Biochemist: The target is bacterial integration host factor subunit beta: MNHRELAEEIRKNHGLSWAESSRILETVIETIREQLKQGHLVRLRNFGTFQARKSHGKIRAKFNASKNFFEL

The starting antibody Fv, with heavy (HC) and light (LC) chains each numbered sequentially, is: VH: EVQLQQSGAELVKAGASVKLSCPASGLSIFYRAVHWVKQRPEQGLEWIGRIFAPLGTTKFDPKFQGKATITADTSSNTAYLQLSSLTSEDTAVYYCARLGSDNRMYWGQGTTLTVSS VL: DIQMTQSSSSFSVSLGDRVTITCKATEDIDGNLAWYQQKPGSAPRLLISGASTLQTGVPSRFSGSGSGKDYTLSITSLQTEDVATYYCQQDYSDVWTFGGGTKLEIK

The two are predicted to dock like this:
């Protein structure tokens, strides 16, 4: 599933335009990216946490699923 | 069963305002946009705008800016279309419509508005 | 705003005909196009979404195609219940727009 397919899920489940649905998805993605670039964590309830970590001399984005991720 | 039961026909004088209702059953209006469409006698369909309650937003065709107001009351599961400063150009059938979870578009039966001079 | 043009306002048709209705957008709408059928005194009925996706309960003699700015609705083996007005509509932009409609009339 790619970016376009995710935006299509927003459009069809909410009855919005394609353009607005694409902007909503992009806003979520860019907000997460910008927070991690500033050294902040992004925690999503019942989903997981995004953060930037240094590993082997490189900065990487990491996702850690919540303990109930697969139970929902 | 999803149903949109629009309010009955309206006869109003030019210069007045009117508020049309679109109560829905079978699905909450909170999670899906409710659209309003105008059709003048013997004419085509015109999209007026929509309301999307989760974001608290409305969008309108520019030609209805200042003419139309769209609101929703989630407790009564009802969407509303208000039209102000009525003229003969506002005489039409007004439809509400929304997407159902089954990927079908559900339409109300339409409300006929007649604007008298 | 994206304008939708249906070049023919009406067609005279015979039962059993293949009918093709066209719709042109002023901008690329990337397949975000719906087709509606409307009979007198009734609300519109969605036939096709996403340019080519046939809705549940719509007869297979209806089909849609197109991309970019140019779209078509085809009806094979026209039947009496298909006599109606047909509208295209784009849902690409925040401001939805309909075509002017194409009415089918029996010869």
């Amino acid at each position: 599933m790619n970016h376009r397919e995710l935006a299509e899920e927003i459009r069809k489940n909410h009855g919005l335009s394609w353009a607005e649905s694409s902007r909503i998805l992009e806003t979520v993605i860019e907000t997460i990216r910008e927070q991690l670039k500033q050294g902040h964590l992004v925690r999503l309830r019942n989903f997981g946490t995004f953060q930037a970590r240094k590993s082997h001399g490189k900065i990487r984005a990491k996702f850690n699923a919540s303990k109930n991720f697969f139970e929902l | 069963e999803v149903q949109l039961q629009q309010s009955g026909a309206e006869l109003v004088k030019a210069g007045a305002s009117v508020k049309l209702s679109c109560p829905a059953s079978g699905l909450s209006i909170f999670y899906r946009a409710v659209h309003w469409v105008k059709q003048r006698p013997e004419q085509g369909l015109e999209w007026i705008g929509r309301i999307f309650a989760p974001l608290g937003t409305t969008k309108f065709d520019p030609k209805f800016q200042g003419k139309a107001t769209i609101t929703a009351d989630t407790s009564s599961n009802t969407a509303y279309l208000q039209l102000s400063s009525l003229t003969s150009e506002d005489t039409a059938v007004y439809y509400c419509a929304r997407l159902g979870s089954d990927n079908r578009m559900y339409w109300g039966q339409g409300t006929t508005l007649t604007v008298s001079s | 705003d994206i304008q939708m043009t249906q070049s023919s306002s009406s067609f005279s048709v015979s039962l059993g005909d293949r009918v093709t209705i066209t719709c042109k957008a002023t901008e690329d709408i990337d397949g975000n196009l719906a087709w509606y059928q409307q009979k007198p005194g009734s609300a519109p009925r969605l036939l096709i979404s996403g340019a080519s996706t046939l809705q549940t309960g719509v007869p297979s003699r209806f089909s849609g195609s197109g991309s970019g700015k140019d779209y078509t609705l085809s009806i094979t083996s026209l039947q009496t219940e298909d006599v109606a007005t047909y509208y295209c509509q784009q849902d690409y932009s925040d401001v939805w727009t309909f075509g002017g409609g194409t009415k089918l009339e029996i010869k």

Structural biologist: Everything said here about structures and binding comes from computed predictions, not measurements.

Biochemist: What does HC R50N do?

Structural biologist: Predicted binding is greatly reduced. HC R50 lies against target L16 and forms a salt bridge with target E20, whereas the mutant has no reliable pose. Asparagine is shorter and uncharged, so it probably cannot replace either interaction.

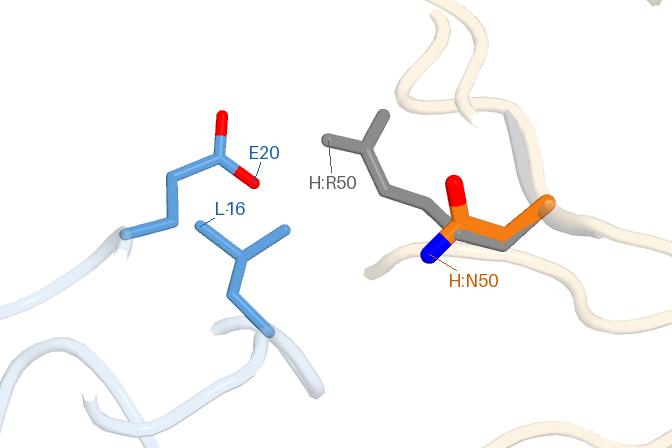
HC R50N overlaid on the earlier pose near target L16 and E20, with the old side chain gray, the new orange and the target blue. Throughout, dashed lines are the polar contacts of just the one model drawn; the description keeps to bonds found in a majority of the models.

Biochemist: How about HC S101R/D102G with LC N32H?

Structural biologist: This mutant is superior by the score and becomes the best design so far. Neither CDR-H3 position holds a steady target contact before or after, and LC 32 rests on target W18 as either residue. Histidine's ring may suit the tryptophan, but the contacts neither explain the gain nor single out a mutation.

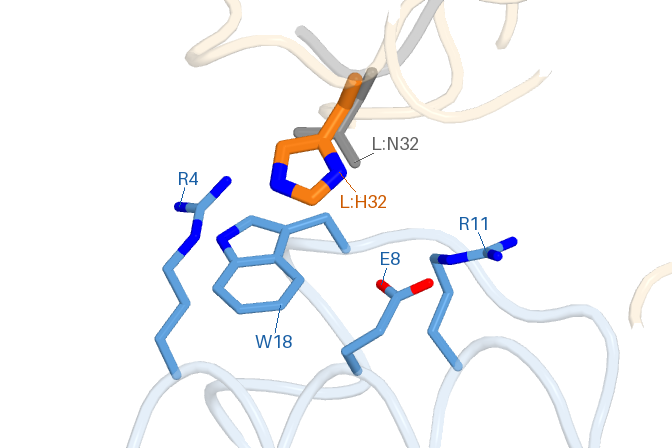
LC N32H with target R4, E8, R11 and W18.

Biochemist: And HC L99Q with LC D30A?

Structural biologist: Predicted binding is essentially unchanged, so neither is kept. HC 99 trades packing on target K12 for a hydrogen bond to its backbone, stays against G15 and adds H14. LC A30 loses the salt bridge and backbone hydrogen bond to target R4. New contacts elsewhere with target K12 and G15 may compensate.

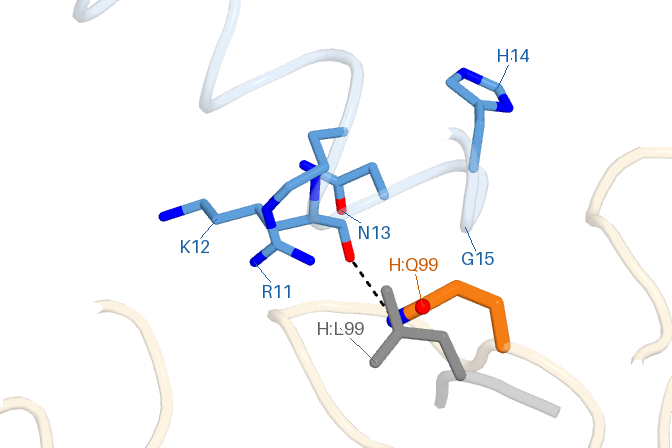
HC L99Q beside target K12, H14 and G15.

Biochemist: What happens with LC D30E alone?

Structural biologist: It scores about level and is not adopted. The longer acid retains the salt bridge to target R4, though the backbone hydrogen bond goes, as does HC L99's packing on target K12. Either acid seems able to reach the arginine.

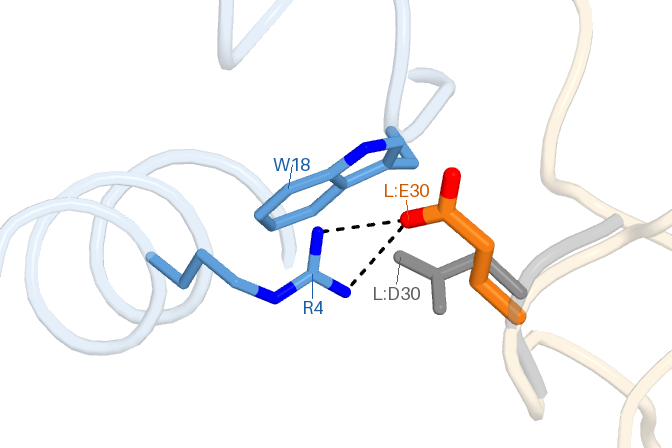
LC D30E with target R4 and W18.

Biochemist: What about LC Y92V, in CDR-L3?

Structural biologist: Predicted binding holds steady, and tyrosine stays. Valine gives up the packing on target W18 but preserves the backbone-to-backbone hydrogen bond with target A19, suggesting that the main chain matters more here than the ring.

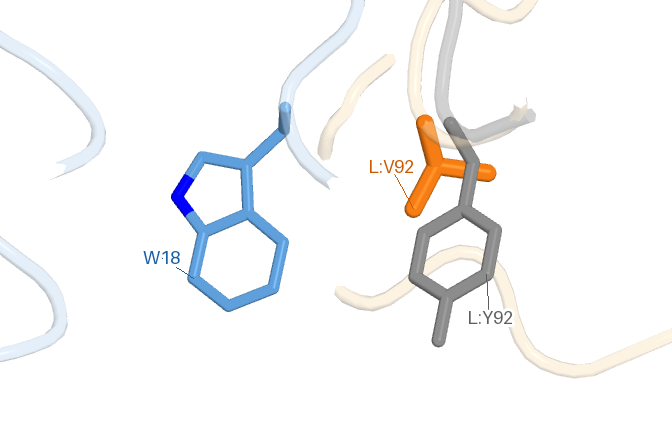
LC Y92V next to target W18.

Biochemist: Suppose we take HC F52Y with LC H32R/Y92G?

Structural biologist: That mutant is inferior by the score. HC Y52 still packs on target H14 and L16, adding a hydrogen bond to H14. LC R32 remains on target W18 but brings positive charge near R4. LC G92 loses W18 and its bond to target A19, and LC D94 lets go of target S17. Repulsion or a more flexible loop could be responsible.

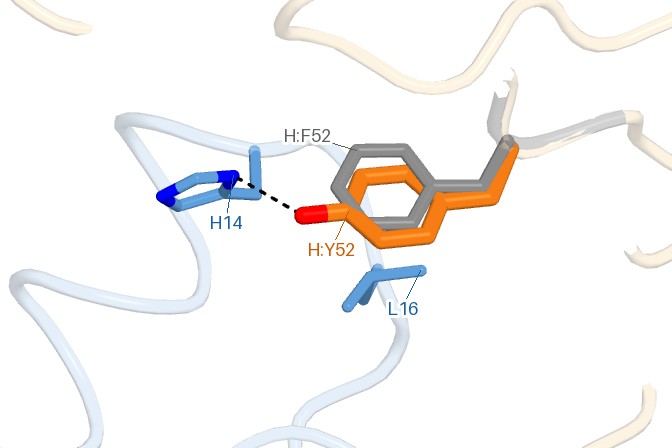
HC F52Y with target H14 and L16.

Biochemist: How does HC Y31A with LC Y92L fare?

Structural biologist: Predicted binding is much the same, so both are set aside. HC 31 bonds to target H14 through its backbone, which alanine can also do. LC L92 maintains both the packing on target W18 and the backbone bond to A19. Neither tyrosine ring appears essential.

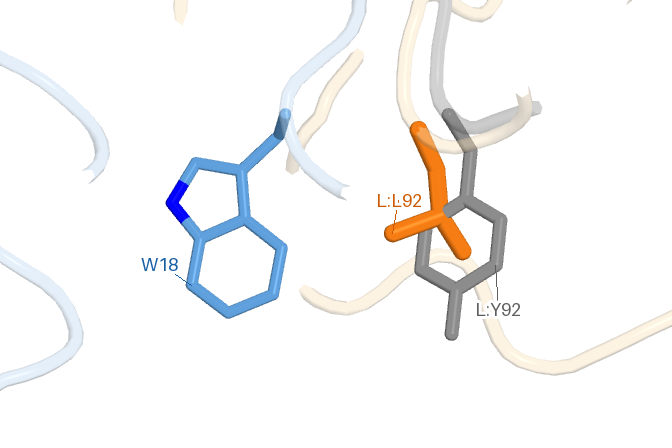
LC Y92L beside target W18.

Biochemist: And HC A33H/L99E with LC W96Y?

Structural biologist: It is far inferior by the score, with no dependable pose. Beforehand, HC A33 pairs backbones with target H14, HC L99 packs by target K12 and G15, and LC W96 rests on target S17. Extra bulk or a buried charge might disrupt this close fit, but no mutation is isolated.

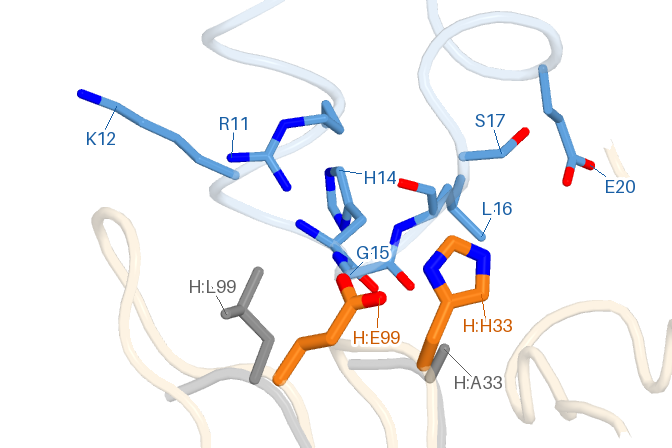
HC A33H/L99E overlaid on the earlier pose around target K12, H14, G15 and S17.

Biochemist: What comes of LC H32E/D91S?

Structural biologist: Predicted binding hardly moves, and the pair is not retained. LC S91 loses the salt bridge to target R11 while keeping its backbone bond to W18. LC E32, still on target W18, bridges to both R4 and R11 but approaches the acidic E8. Relocating the negative charge looks like an even trade.

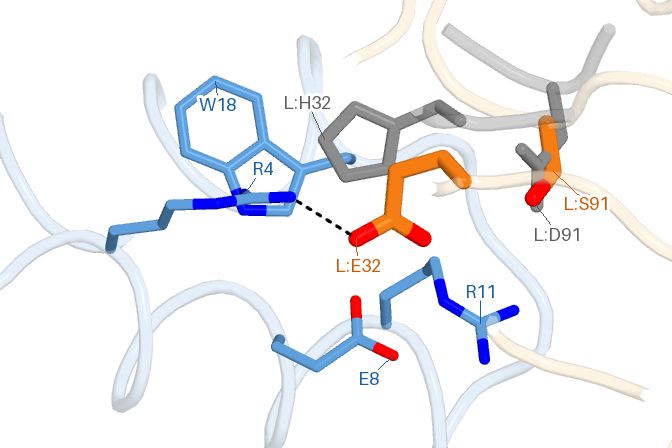
LC H32E/D91S with target R4, E8, R11 and W18.

Biochemist: How about HC Y31P with LC H32L/S93L?

Structural biologist: Predicted binding is sharply reduced, and no convincing pose emerges. Previously HC Y31 bonds through its backbone to target H14, LC H32 packs on target W18, and LC S93 grazes target S17 and A19. Proline could distort CDR-H1, or the leucines could fit poorly; the causes cannot be separated.

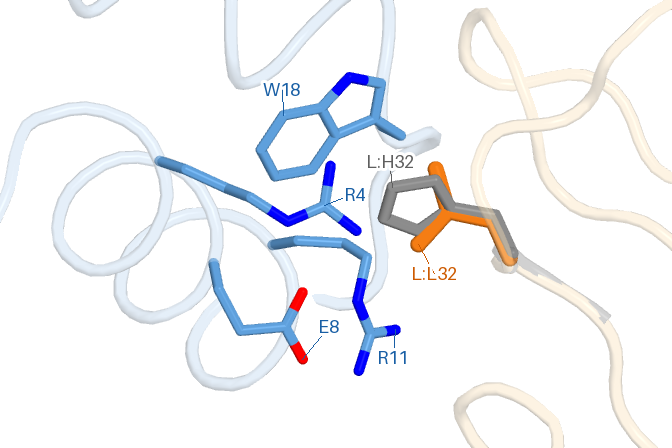
LC H32L overlaid on the earlier pose near target R4, R11 and W18.

Biochemist: What does HC K59R with LC Y92F/S93A give?

Structural biologist: A comparable score, leaving the best design so far in place. HC R59 gains a salt bridge to target E20 but, like lysine, sits near the positive R23. LC F92 keeps tyrosine's contacts with target W18 and A19, and LC 93 still only brushes target S17 and A19. Both hydroxyls seem dispensable.

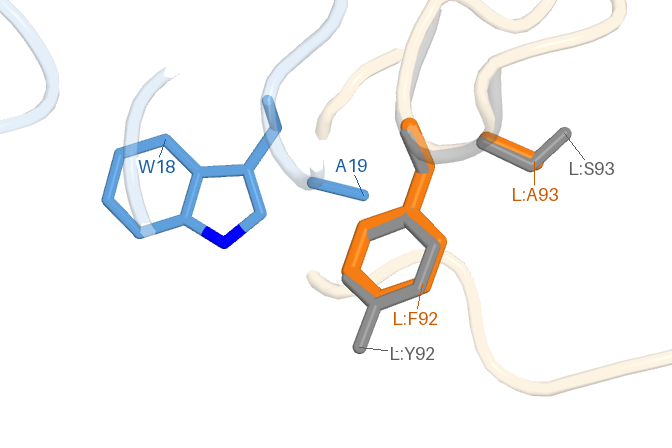
LC Y92F/S93A beside target W18 and A19.

Biochemist: And HC N103D with LC W96F?

Structural biologist: Predicted binding is improved, and both are carried forward. LC F96 lies on target S17 as the larger tryptophan did. HC 103 loses its hydrogen bond to target R11 and its packing on K12, which HC L99 also releases. An acid might suit those basic residues, but the contacts do not account for the gain.

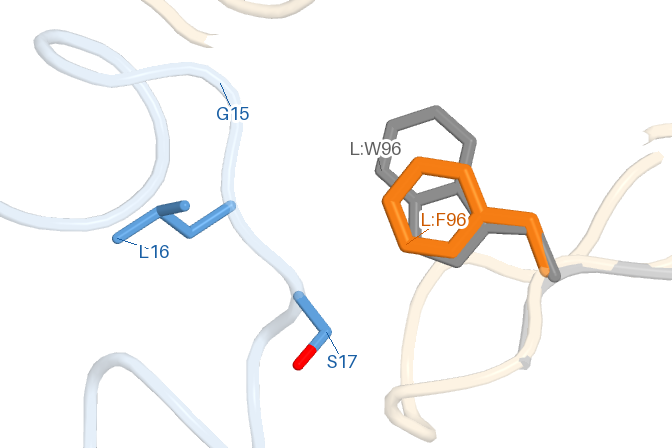
LC W96F with target G15, L16 and S17.

Biochemist: What about HC G100S with LC D94Q?

Structural biologist: This mutant is inferior by the score. HC 100 makes only glancing contact either way. LC Q94 packs on target E20, but gives up aspartate's hydrogen bond to target S17 and salt bridge to R23. Those losses plausibly outweigh the relief of repulsion from E20 and a new bridge between HC D103 and target R11, though the serine may contribute.

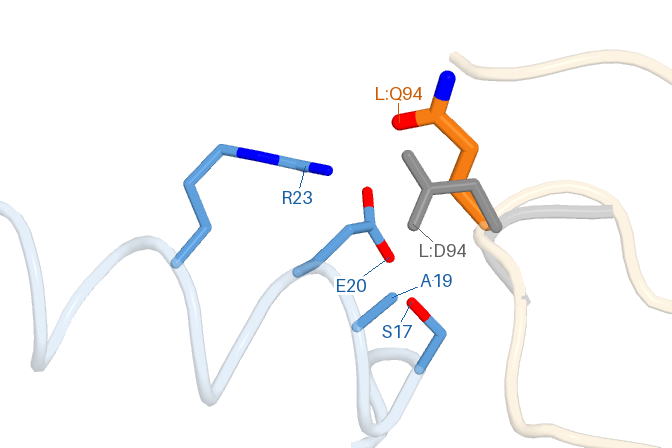
LC D94Q among target S17, A19, E20 and R23.

Biochemist: How does HC F52Q with LC D30Y/F96H compare?

Structural biologist: Predicted binding is reduced. HC Q52 stays on target L16 but leaves H14, LC Y30 forfeits the bonds to target R4, and LC H96 remains on target S17. Since the earlier mutant containing LC D30A scored level, I suspect the loss of the phenylalanines, although tyrosine could bring its own cost.

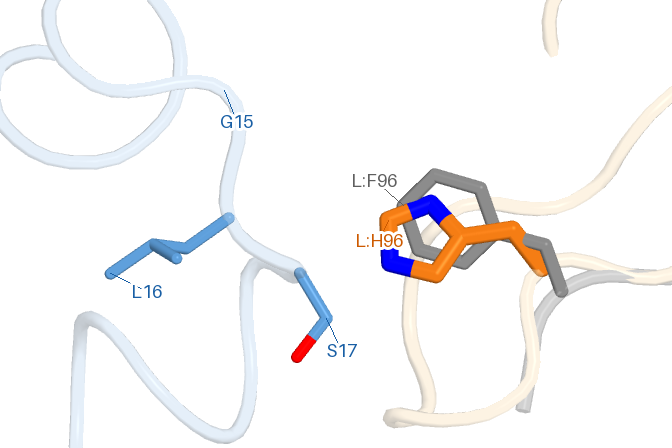
LC F96H near target G15, L16 and S17.

Biochemist: What does HC L99A do by itself?

Structural biologist: It is superior by the score and becomes the best design so far. Leucine by now only skims target G15, and alanine skims H14 and G15. The gains lie elsewhere: HC G102 forms backbone hydrogen bonds with target K12 and N13, and HC R50 packs on target L16. A smaller side chain probably lets CDR-H3 settle closer.

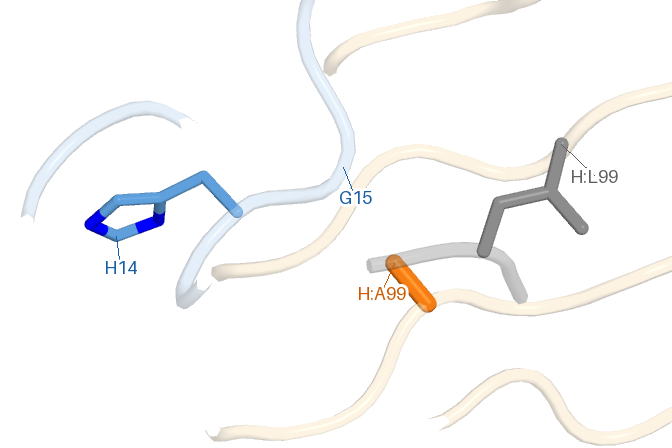
HC L99A by target H14 and G15, with the old binder overlaid on the new pose.

Biochemist: And HC R32G/G102S with LC D30E?

Structural biologist: Predicted binding is improved, and all three are kept. HC G32 surrenders arginine's hydrogen bond to the target N13 backbone and most of its contact with H14, while HC A33 stops packing on target G15. HC S102 preserves the backbone bonds to target K12 and N13, and LC E30 the bridge to target R4. LC D30E was neutral alone earlier, which tentatively points to the HC mutations, but the contacts leave the gain unexplained.

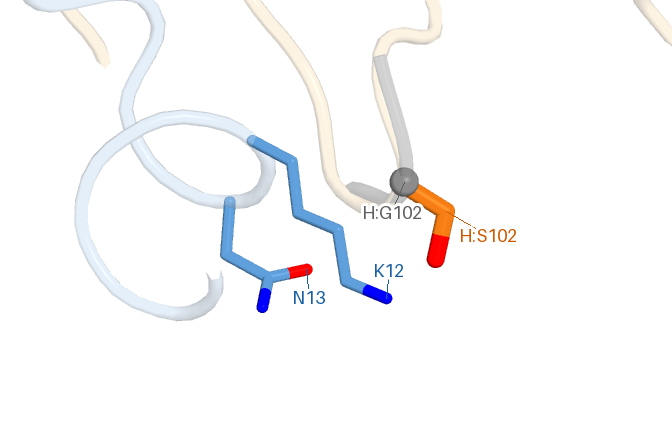
HC G102S with target K12 and N13.

Biochemist: Which design is best overall?

Structural biologist: That one, which is far superior to the start by the score and has a confidently predicted interface. It carries HC R32G/L99A/S101R/D102S/N103D and LC D30E/N32H/W96F: VH: EVQLQQSGAELVKAGASVKLSCPASGLSIFYGAVHWVKQRPEQGLEWIGRIFAPLGTTKFDPKFQGKATITADTSSNTAYLQLSSLTSEDTAVYYCARAGRSDRMYWGQGTTLTVSS VL: DIQMTQSSSSFSVSLGDRVTITCKATEDIEGHLAWYQQKPGSAPRLLISGASTLQTGVPSRFSGSGSGKDYTLSITSLQTEDVATYYCQQDYSDVFTFGGGTKLEIK

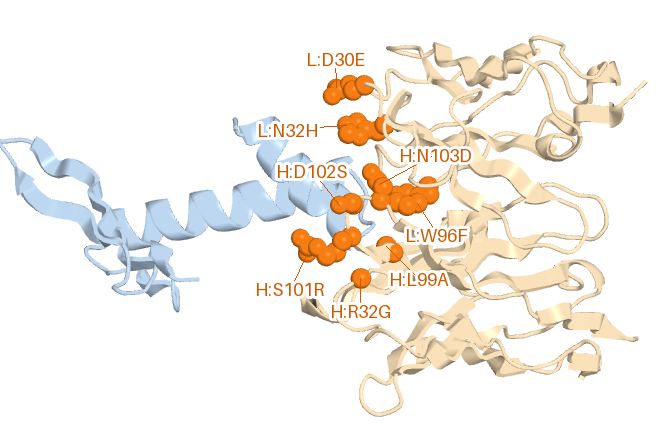
The final complex, with the target pale blue, the binder pale orange and side chains differing from the start as orange spheres.

Biochemist: So what does this target want from a binder?

Structural biologist: The predictions favor a close main-chain fit along target K12 to A19. HC 31, 33, 102 and 103 and LC 91 and 92 all bond through their backbones, HC H35 bonds to the target G15 backbone, and a small residue at HC 99 appears to make room.

Among side chains, they favor arginine at HC 50 for target L16 and E20, phenylalanine at HC 52 and LC 96 against the target's H14 to S17 stretch, and histidine at LC 32 on target W18. Acids face the target's arginines: LC 94 pairs with R23, LC 91 and HC 103 with R11, and, less critically, LC 30 with R4. LC 92 accepts varied hydrophobic residues.

The clearest thing to avoid is replacing HC R50 with a short, neutral residue. On weaker evidence from combined mutations, the predictions also disfavor bulk at HC 33, an acid at HC 99, proline at HC 31, positive charge at LC 32, glycine at LC 92 and removing the acid at LC 94.